# A nanobody against a Leuconostoc carbohydrate-binding domain-containing protein

The surface this nanobody covered lay near the C-terminal end of the target sequence, where short strands carried a patch of leucine, isoleucine and valine, bordered by loops rich in glutamate. The target was a carbohydrate-binding domain-containing protein from Leuconostoc mesenteroides, possibly just one domain of it. Every structure and binding effect described here was a computational prediction, not a measurement.

Target sequence: MTDTTSNTLNASTGNTSNITFNSSSATITGDGATSDGNTVTISEAGTYNIEGTATDAQIIVNAPVTAAVKLVFNNVDLANQIGAVLNGNQFGSLAIEVVGTNNITTSVVVEDEESLDTINPNGAIYANGDLTIDGDGTLNISSTMNGISSDGTLTINSGTLNITKSYEALEGEIVLISQ

Starting nanobody: QVQLQESGGGLVQAGGSLRLSCAASGNSLSDLDSGWYRQAPGKERELVASIIGDIVKIYADSVKGRFTISRDNAKNTVYLQMNSLKPEDTAVYYCAAGKSRPRGGFRRSEGDWDYWGQGTQVTVSS

Co-folded model of the target and the binder:
């Protein structure tokens, strides 16, 4: 039975898609995302389950300003040598659910903290707006830039977050960390 | 008003382990962020590890995988477990605590901490 009574205002019920990174090109099942090699662009509301390993990964969220986007990091091991692993460029709301053990690494060359201000996005995980981190898993970040950078409120509700290298481990207009 | 007292330092052979403790008195650590700094002779004081809201742990790259910060709120104590010690870990280790900052970045500067301990010497022999 098709769900013809879908709540068009409930963005969490958008697409349910899977993104699997590998050594050459991410594979995607479901709607709302496309790939070009290991660069994945998410353009619609929904929940996107992400797994796999890549050393040249980039996830770009470029969805409408009304779209609720949820990323599930499920045992990912993702790195990027030239920029952010996650670039949340445009969305209505953005959340990351952390499942299992996840590693995010950036190795962008940054000369000093002042030059970091000229880099955009300037975190291993970046959001151009509010960002929420949920889930009971572990997220390990090693970054030559900021760790997690939000241009709005960065909220970390649960889980374990280990940051072993960064300029600012967490950056936001407001940073909220609960237990 | 919080007072911090470090203990657990000493002399240890390379490859060994030590556990530093920082006992707080006055007010509770449960409402504070906590951290460990170290200063080797002739060097600037540097962040080793910090713990924020018991969820977020931040480590210097030089101690990755070898040191673990933890906090026991019931004992009002923050710990630094140091494993696989190297001669370059030799330093005076300082405990720090301070109120969380809901804005901006997290703790890269000595000036961002409200309370400091007196330090405990760790010496790692080759």
């Amino acid at each position: 039975m098709t769900d013809t009574t879908s709540n068009t205002l409930n963005a969490s019920t958008g697409n349910t898609s899977n993104i699997t990174f590998n050594s050459s090109s991410a594979t995607i099942t479901g709607d709302g995302a496309t790939s070009d090699g290991n660069t994945v662009t998410i353009s619609e509301a929904g929940t996107y389950n992400i797994e796999g390993t890549a050393t040249d990964a980039q996830i770009i969220v470029n969805a409408p300003v009304t779209a609720a986007v949820k990323l599930v990091f499920n045992n990912v091991d993702l790195a990027n040598q030239i920029g952010a692993v996650l670039n949340g460029n445009q969305f209505g709301s953005l959340a990351i659910e952390v499942v299992g053990t996840n590693n995010i690494t950036t190795s962008v060359v940054v000369e000093d903290e002042e030059s970091l201000d000229t880099i955009n996005p300037n975190g291993a995980i970046y959001a151009n707006g509010d960002l929420t981190i949920d889930g009971d898993g572990t997220l390990n970040i090693s970054s030559t830039m900021n760790g997690i950078s939000s241009d709005g409120t960065l909220t970390i509700n649960s889980g374990t977050l280990n940051i072993t290298k960064s300029y600012e481990a967490l950056e936001g207009e407001i940073v909220l960390i609960s237990q | 008003q919080v007072q911090l007292q470090e203990s657990g330092g000493g002399l240890v052979q390379a490859g060994g382990s030590l556990r530093l403790s920082c006992a707080a008195s006055g007010n509770s650590l449960s409402d504070l962020d906590s951290g460990w700094y170290r200063q080797a002779p002739g060097k600037e004081r540097e962040l080793v590890a910090s713990i924020i809201g018991d969820i977020v742990k931040i480590y210097a790259d030089s101690v990755k995988g070898r040191f673990t910060i933890s906090r026991d709120n019931a004992k009002n104590t923050v710990y630094l477990q140091m494993n696989s010690l190297k001669p370059e870990d030799t330093a005076v280790y300082y405990c720090a605590a301070g109120k969380s900052r809901p804005r901006g970045g997290f703790r890269r500067s000595e000036g961002d901490w409200d309370y400091w301990g007196q330090g405990t010497q760790v010496t790692v022999s080759s």

Numbering is sequential along each chain rather than following an antibody scheme. Residues mentioned with numbers up to 108 belong to the binder, and those from 113 upward to the target. Each design was compared with its parent, the best design up to that point.

## The hydrophobic patch and its neighbouring strand

In the starting model, the binder's CDR2 lay along the target like an extra strand, with backbone hydrogen bonds to L161 and I163. V56 from CDR2 and F106 from CDR3 met over target L170 and I177.

The first design carried I52->L/V56->F/F106->Y, and in silico its affinity fell far below the parent's. Binder I52 had rested against target I177, V56 had sat among I156, L161, L170 and I177, and F106 had covered L170, V175 and I177. The variant could not be placed reliably on the target. Extra bulk may have crowded this shared patch, but no single mutation could be blamed.

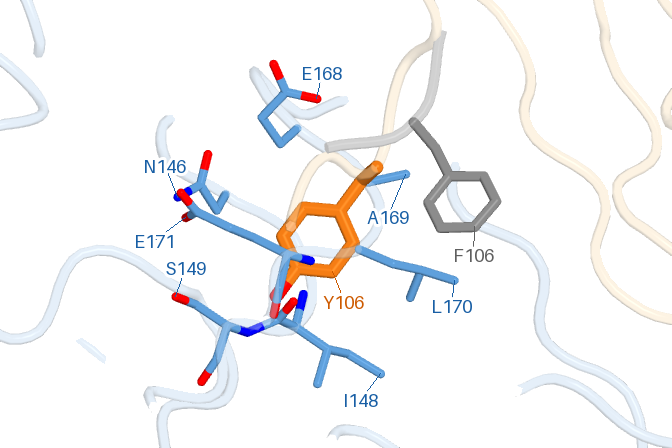
F106->Y, with the variant overlaid on the earlier pose near target E168, A169, L170 and E171; in all close-ups the old side chain is gray, the new one orange and the target's residues blue. Dashes in these pictures mark polar contacts in a single prediction; the text counts only contacts that most of the models share.

What Y59->F produced was essentially unaltered predicted binding. Binder Y59 had hydrogen-bonded through its backbone to target I163, and F59 kept that bond while adding another to K165. Main-chain pairing does not need the tyrosine hydroxyl, which probably explained the tolerance. The parent kept Y59.

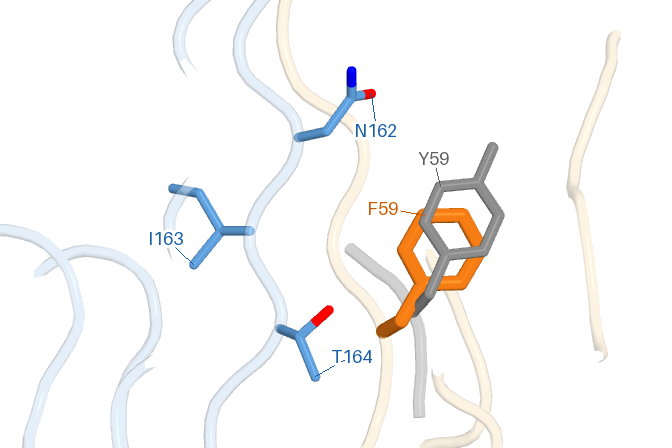
Y59->F beside target N162, I163 and T164.

When the binder took on F106->Y alone, the result was a predicted improvement in binding. The ring still covered target L170, V175 and I177, and the backbone still bonded to E168, but there was now a main-chain hydrogen bond with L170 too. The hydroxyl had no evident partner, so the gain may have come from better seating of the loop. This became the parent, and it showed that Y106 by itself could not account for the first design's loss.

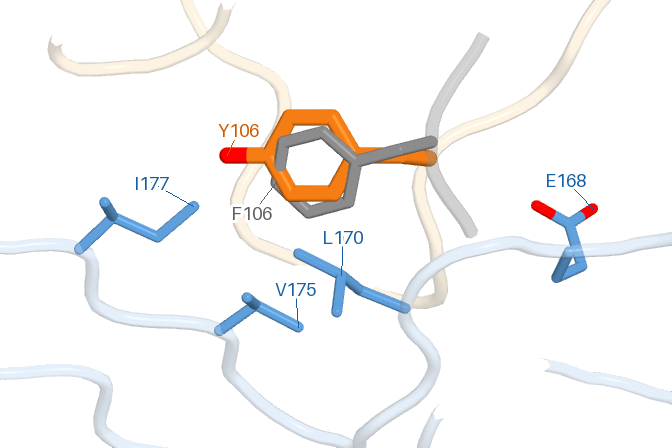
F106->Y with target E168, L170, V175 and I177.

According to the prediction, V56->F/P102->W made the binder far worse at holding the target. Binder V56 had nestled against target L161, L170 and I177, while P102 had paired its backbone with V175. No dependable complex emerged with the two aromatics in place. V56->F had now appeared in two large losses, suggesting limited room there, although tryptophan could also have disturbed CDR3.

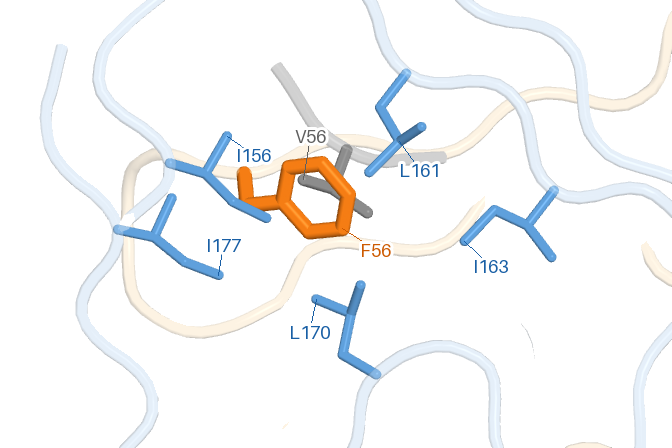
V56->F among target I156, L161, I163, L170 and I177.

## The C-terminal rim and the acidic loop

The G53->E variant's computed affinity declined steeply relative to the parent. Binder G53 had only grazed target S178 and Q179, yet replacing it was enough to leave the binding mode unresolved. Such light contact did not explain the loss. Glycine can adopt backbone angles that other residues resist, so the CDR2 turn may have depended on it, or there may have been no space for a side chain.

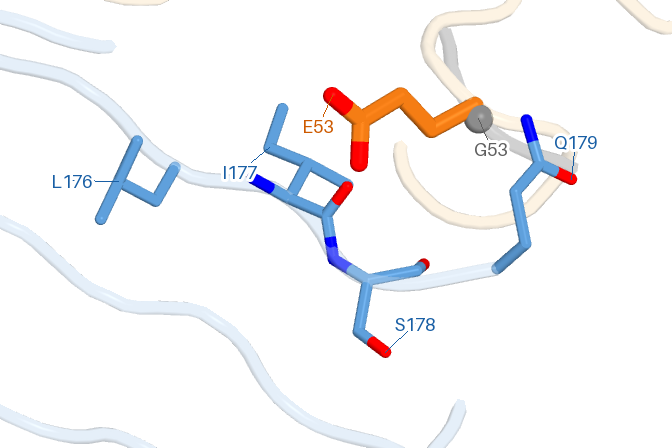
G53->E, with the variant overlaid on the earlier pose beside target L176, I177, S178 and Q179.

D54->V/I55->L/G105->N gave much weaker predicted binding. Binder I55 had been the most involved of these residues, touching target S158, I177 and S178 and pairing its backbone with L161. D54 had just brushed Q179, and G105 had skimmed E168, L170 and E171. With no trustworthy model of the variant, a distorted CDR2 turn and a crowded CDR3 both remained possible causes.

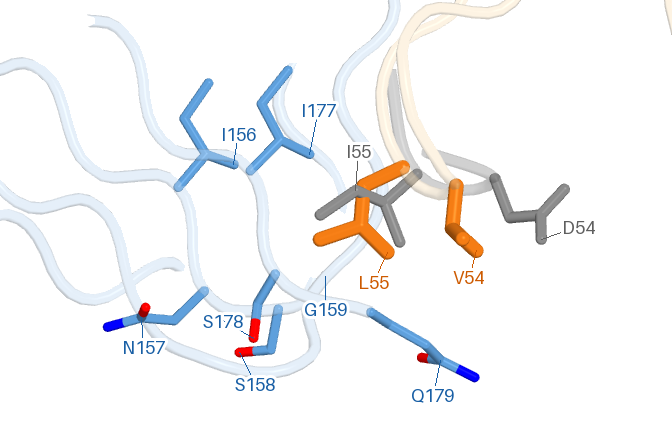
I55->L and D54->V near target I156, S158, I177, S178 and Q179.

With G53->N/R107->K, the modelled result was a large loss of binding. Binder G53 had sat lightly by target S178 and Q179, while R107 had leaned on E168 and bonded to it through its backbone. Again the position of the binder was uncertain. Lysine preserved the positive charge, and the earlier G53->E result made the missing glycine a reasonable suspect, but the two effects were not separated.

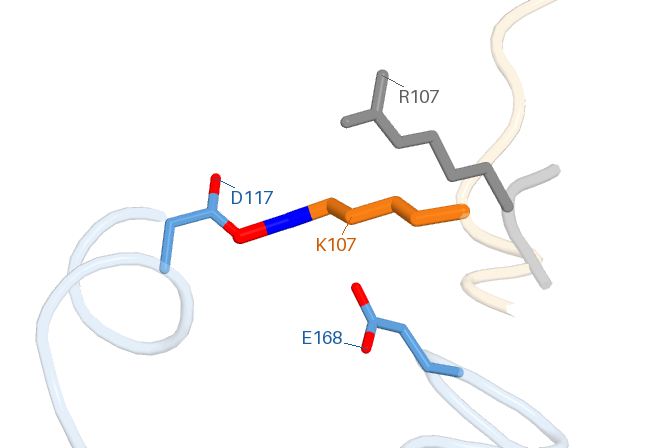
R107->K near target D117 and E168.

## The strand face and the CDR3 edge

The prediction had I52->L/K57->Y holding the target better than its parent. Binder L52 touched target I177 as isoleucine had. K57 had contributed backbone bonds to L161 and I163, and Y57 kept these while laying its side chain across T160 and N162. Aromatic rings often lie well over short polar residues on a strand, making this a plausible source of the gain, though it was not isolated. Elsewhere, binder R107 gained contact and a hydrogen bond with target Y167, while Y106 lost touch with I177. Both mutations were carried forward.

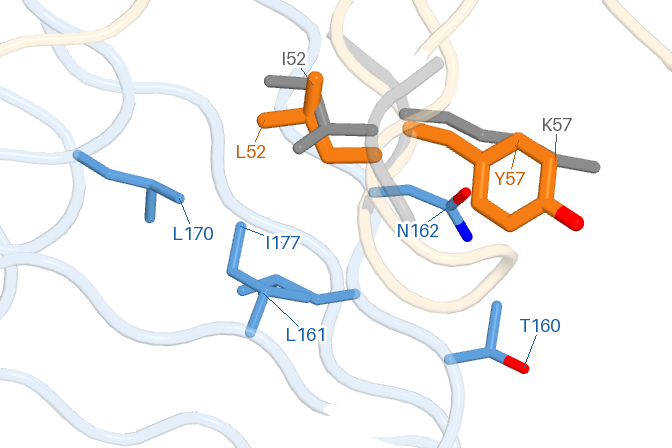
K57->Y and I52->L with target T160, L161, N162, L170 and I177.

In silico, Y57->A/R103->V had far lower affinity than this new parent. Binder A57 retained the strand pairing but no longer covered target T160 and N162. R103 had lightly touched the stretch from G172 to V175, whereas valine only brushed E173. Hydrogen bonds from binder Y106 to E168 and from R107 to Y167 also disappeared. The result fitted a useful role for the ring at 57, though the CDR3 mutation could have contributed.

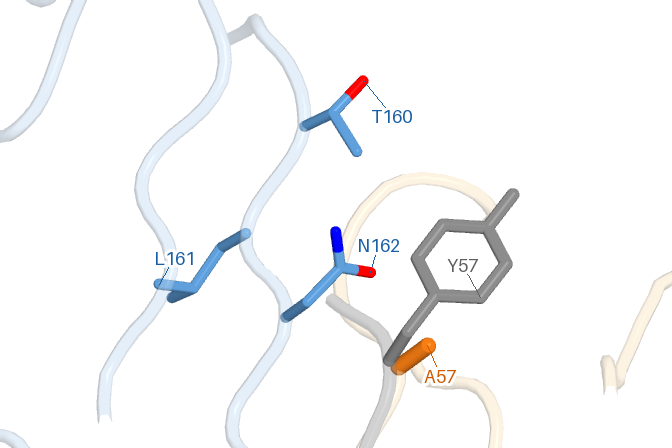
Y57->A over target T160, L161 and N162.

What G104->R/G105->S/R108->M produced was tighter predicted binding. Binder R104 kept glycine's backbone bond with target G172, and S105 turned a glancing contact into a hydrogen bond with E168. Position 108 had no persistent contact in either parent or variant. Nearby, binder R103 paired with V175, P102 met L176 and Y106 regained I177, although the Y106 bond to E168 and the R107 contacts with Y167 were lost. A small hydroxyl suits a neighbouring carboxylate, and replacing glycines may have steadied the loop. All three mutations entered the parent, with the credit undivided.

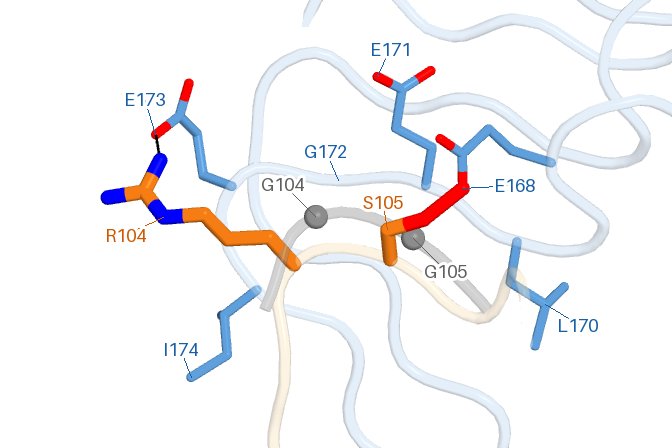
G104->R and G105->S along target E168, L170, E171, G172, E173 and I174.

## The surface around target I177

When the binder took on V56->I, the result was a large predicted loss of binding. Isoleucine touched the same target residues as valine: I156, L161, L170 and I177. However, the neighbouring binder residue I55 lost contact with I177 and S178. One extra methylene seemed enough to lift the adjacent turn, which suggested that valine already filled the available space and fitted the earlier results with phenylalanine.

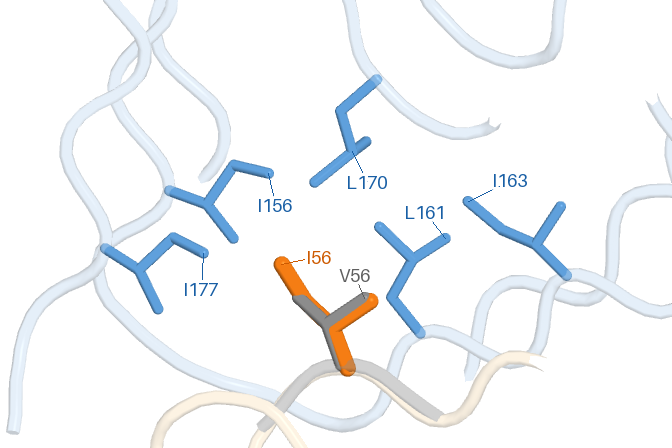
V56->I among target I156, L161, I163, L170 and I177.

According to the prediction, V56->E/P102->W/Y106->E left the binder much worse at holding the target. Binder V56 and Y106 had covered the hydrophobic patch, and P102 had rested on target I174 and L176. The variant found no convincing placement. Burying carboxylates against aliphatic residues is costly, especially on an already acidic target, though P102->W may have added to the damage.

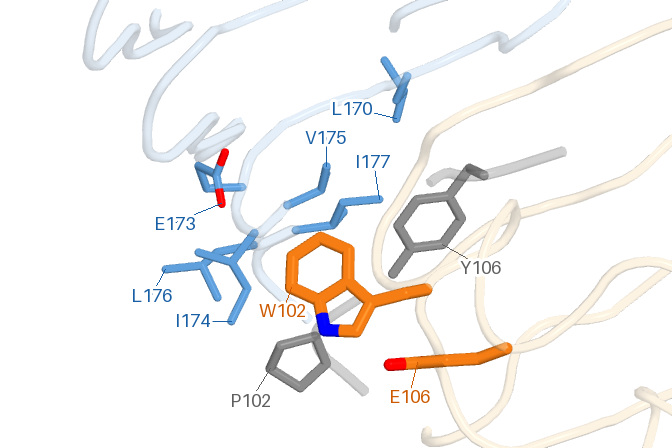
P102->W and Y106->E, with the variant overlaid on the earlier pose near target L170, I174, V175, L176 and I177.

The L52->H/P102->V variant's computed affinity improved over the parent's. Both positions actually made less contact: binder H52 only grazed target I177, and V102 only grazed I174, where proline had lain against I174 and L176. Binder R107 exchanged a salt bridge with E168 for contact and a hydrogen bond with Y167. These contacts did not clearly explain the gain. The pair was carried forward.

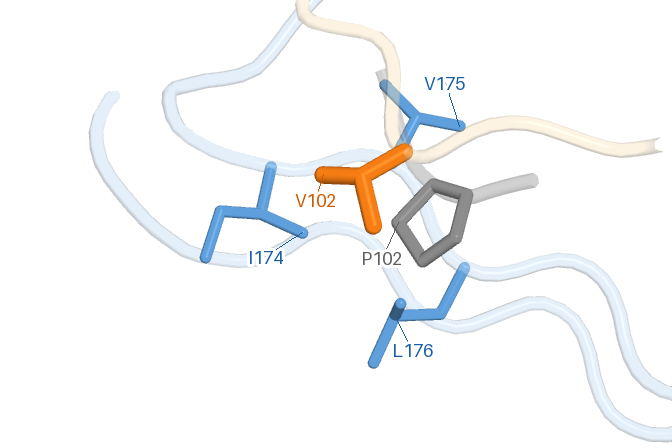
P102->V beside target I174, V175 and L176.

## The strand pairing and the aromatic sites

I58->F gave far weaker predicted binding. Binder I58 had sat against target A169, between residues whose backbones paired with the target strand. The phenylalanine variant yielded no reliable pose. A rigid ring may have been too large for this spot, and losing a beta-branched residue may also have weakened the strand.

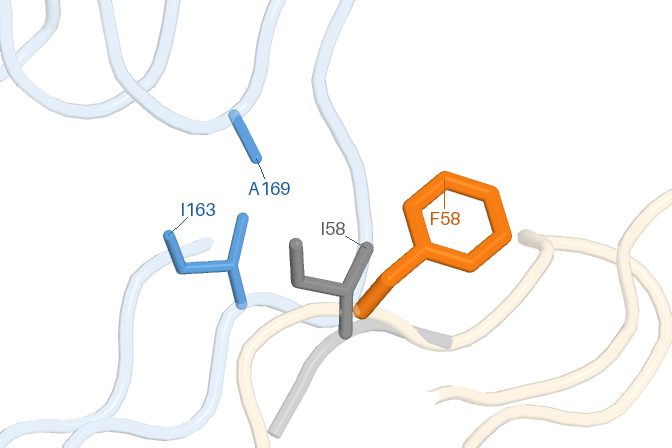
I58->F, with the variant overlaid on the earlier pose beside target I163 and A169.

With Y57->W/Y106->W, the modelled result was a severe loss of binding. Binder W57 preserved the tyrosine's contacts, and W106 still covered target L170, V175 and I177 but lost the backbone bond to A169. Binder V102 and R107 even gained interactions. The contacts hardly accounted for so large a drop, so one or both indoles may have fitted poorly despite reaching the same neighbours.

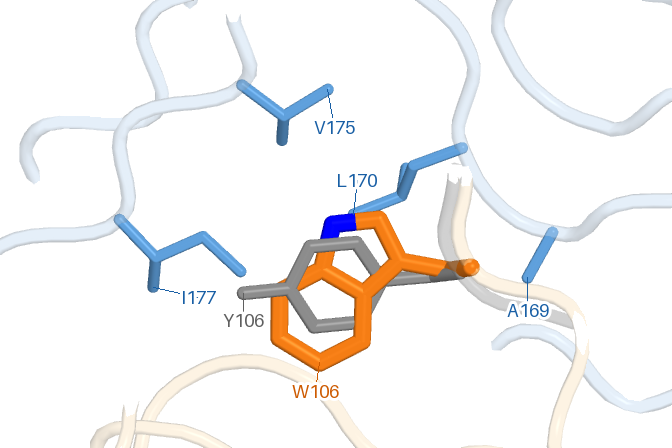
Y106->W against target A169, L170, V175 and I177.

The prediction made S30->G/Y106->V far worse at holding the target. Binder position 30, in CDR1, only skimmed target Q179 before and after. V106 scarcely reached L170, V175 and I177, and the backbone bonds to A169 and L170 were gone. Contacts around K165 also shifted, with binder D61 losing its salt bridge. Removing the ring was the likelier cause, although S30->G was not tested separately.

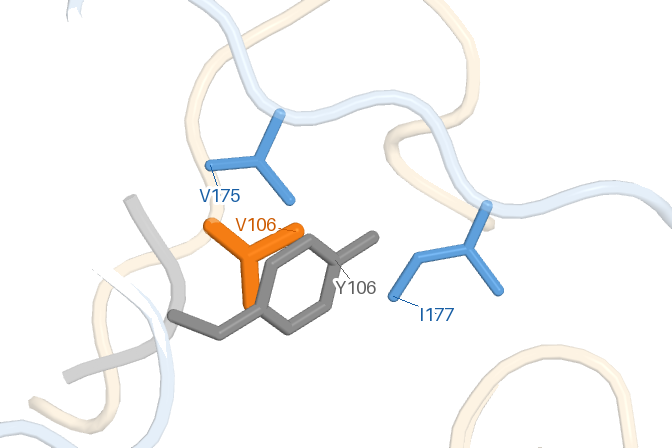
Y106->V near target V175 and I177, with the old binder overlaid on the new pose.

## What this target wants from a binder

The best design was the one made by L52->H/P102->V. Relative to the start it carried I52->H/K57->Y/P102->V/G104->R/G105->S/F106->Y/R108->M, and it was predicted to bind far better, with a confidently modelled interface.

Final nanobody: QVQLQESGGGLVQAGGSLRLSCAASGNSLSDLDSGWYRQAPGKERELVASIHGDIVYIYADSVKGRFTISRDNAKNTVYLQMNSLKPEDTAVYYCAAGKSRVRRSYRMSEGDWDYWGQGTQVTVSS

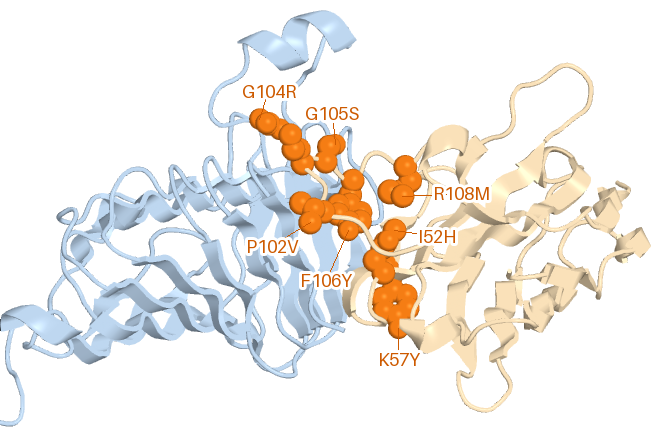
The whole final complex, with the target pale blue, the binder pale orange and the side chains that differ from the start shown as orange spheres.

The predictions favored two stretches of backbone pairing around a closely fitted hydrophobic centre. Binder I55, Y57 and Y59 paired with target L161 and I163, while R103, R104 and Y106 paired with V175, G172, A169 and L170. Between them, the preferred side chains were a compact valine at 56, isoleucine at 58 and tyrosine at 106. Another tyrosine at 57 covered target T160 and N162, while position 59 accepted either tyrosine or phenylalanine.

At the edges, the favored design offered complementary polar groups. Binder S105 bonded to target E168, R107 engaged Y167 and formed a salt bridge with E113, D61 paired with K165, and K64 bonded to S142.

The predictions argued most directly against enlarging V56 or I58 and against replacing G53. With less certainty, because those mutations came in combinations, they also disfavored acidic residues over the hydrophobic patch, small residues at 57 or 106, and tryptophan at 57, 102 or 106.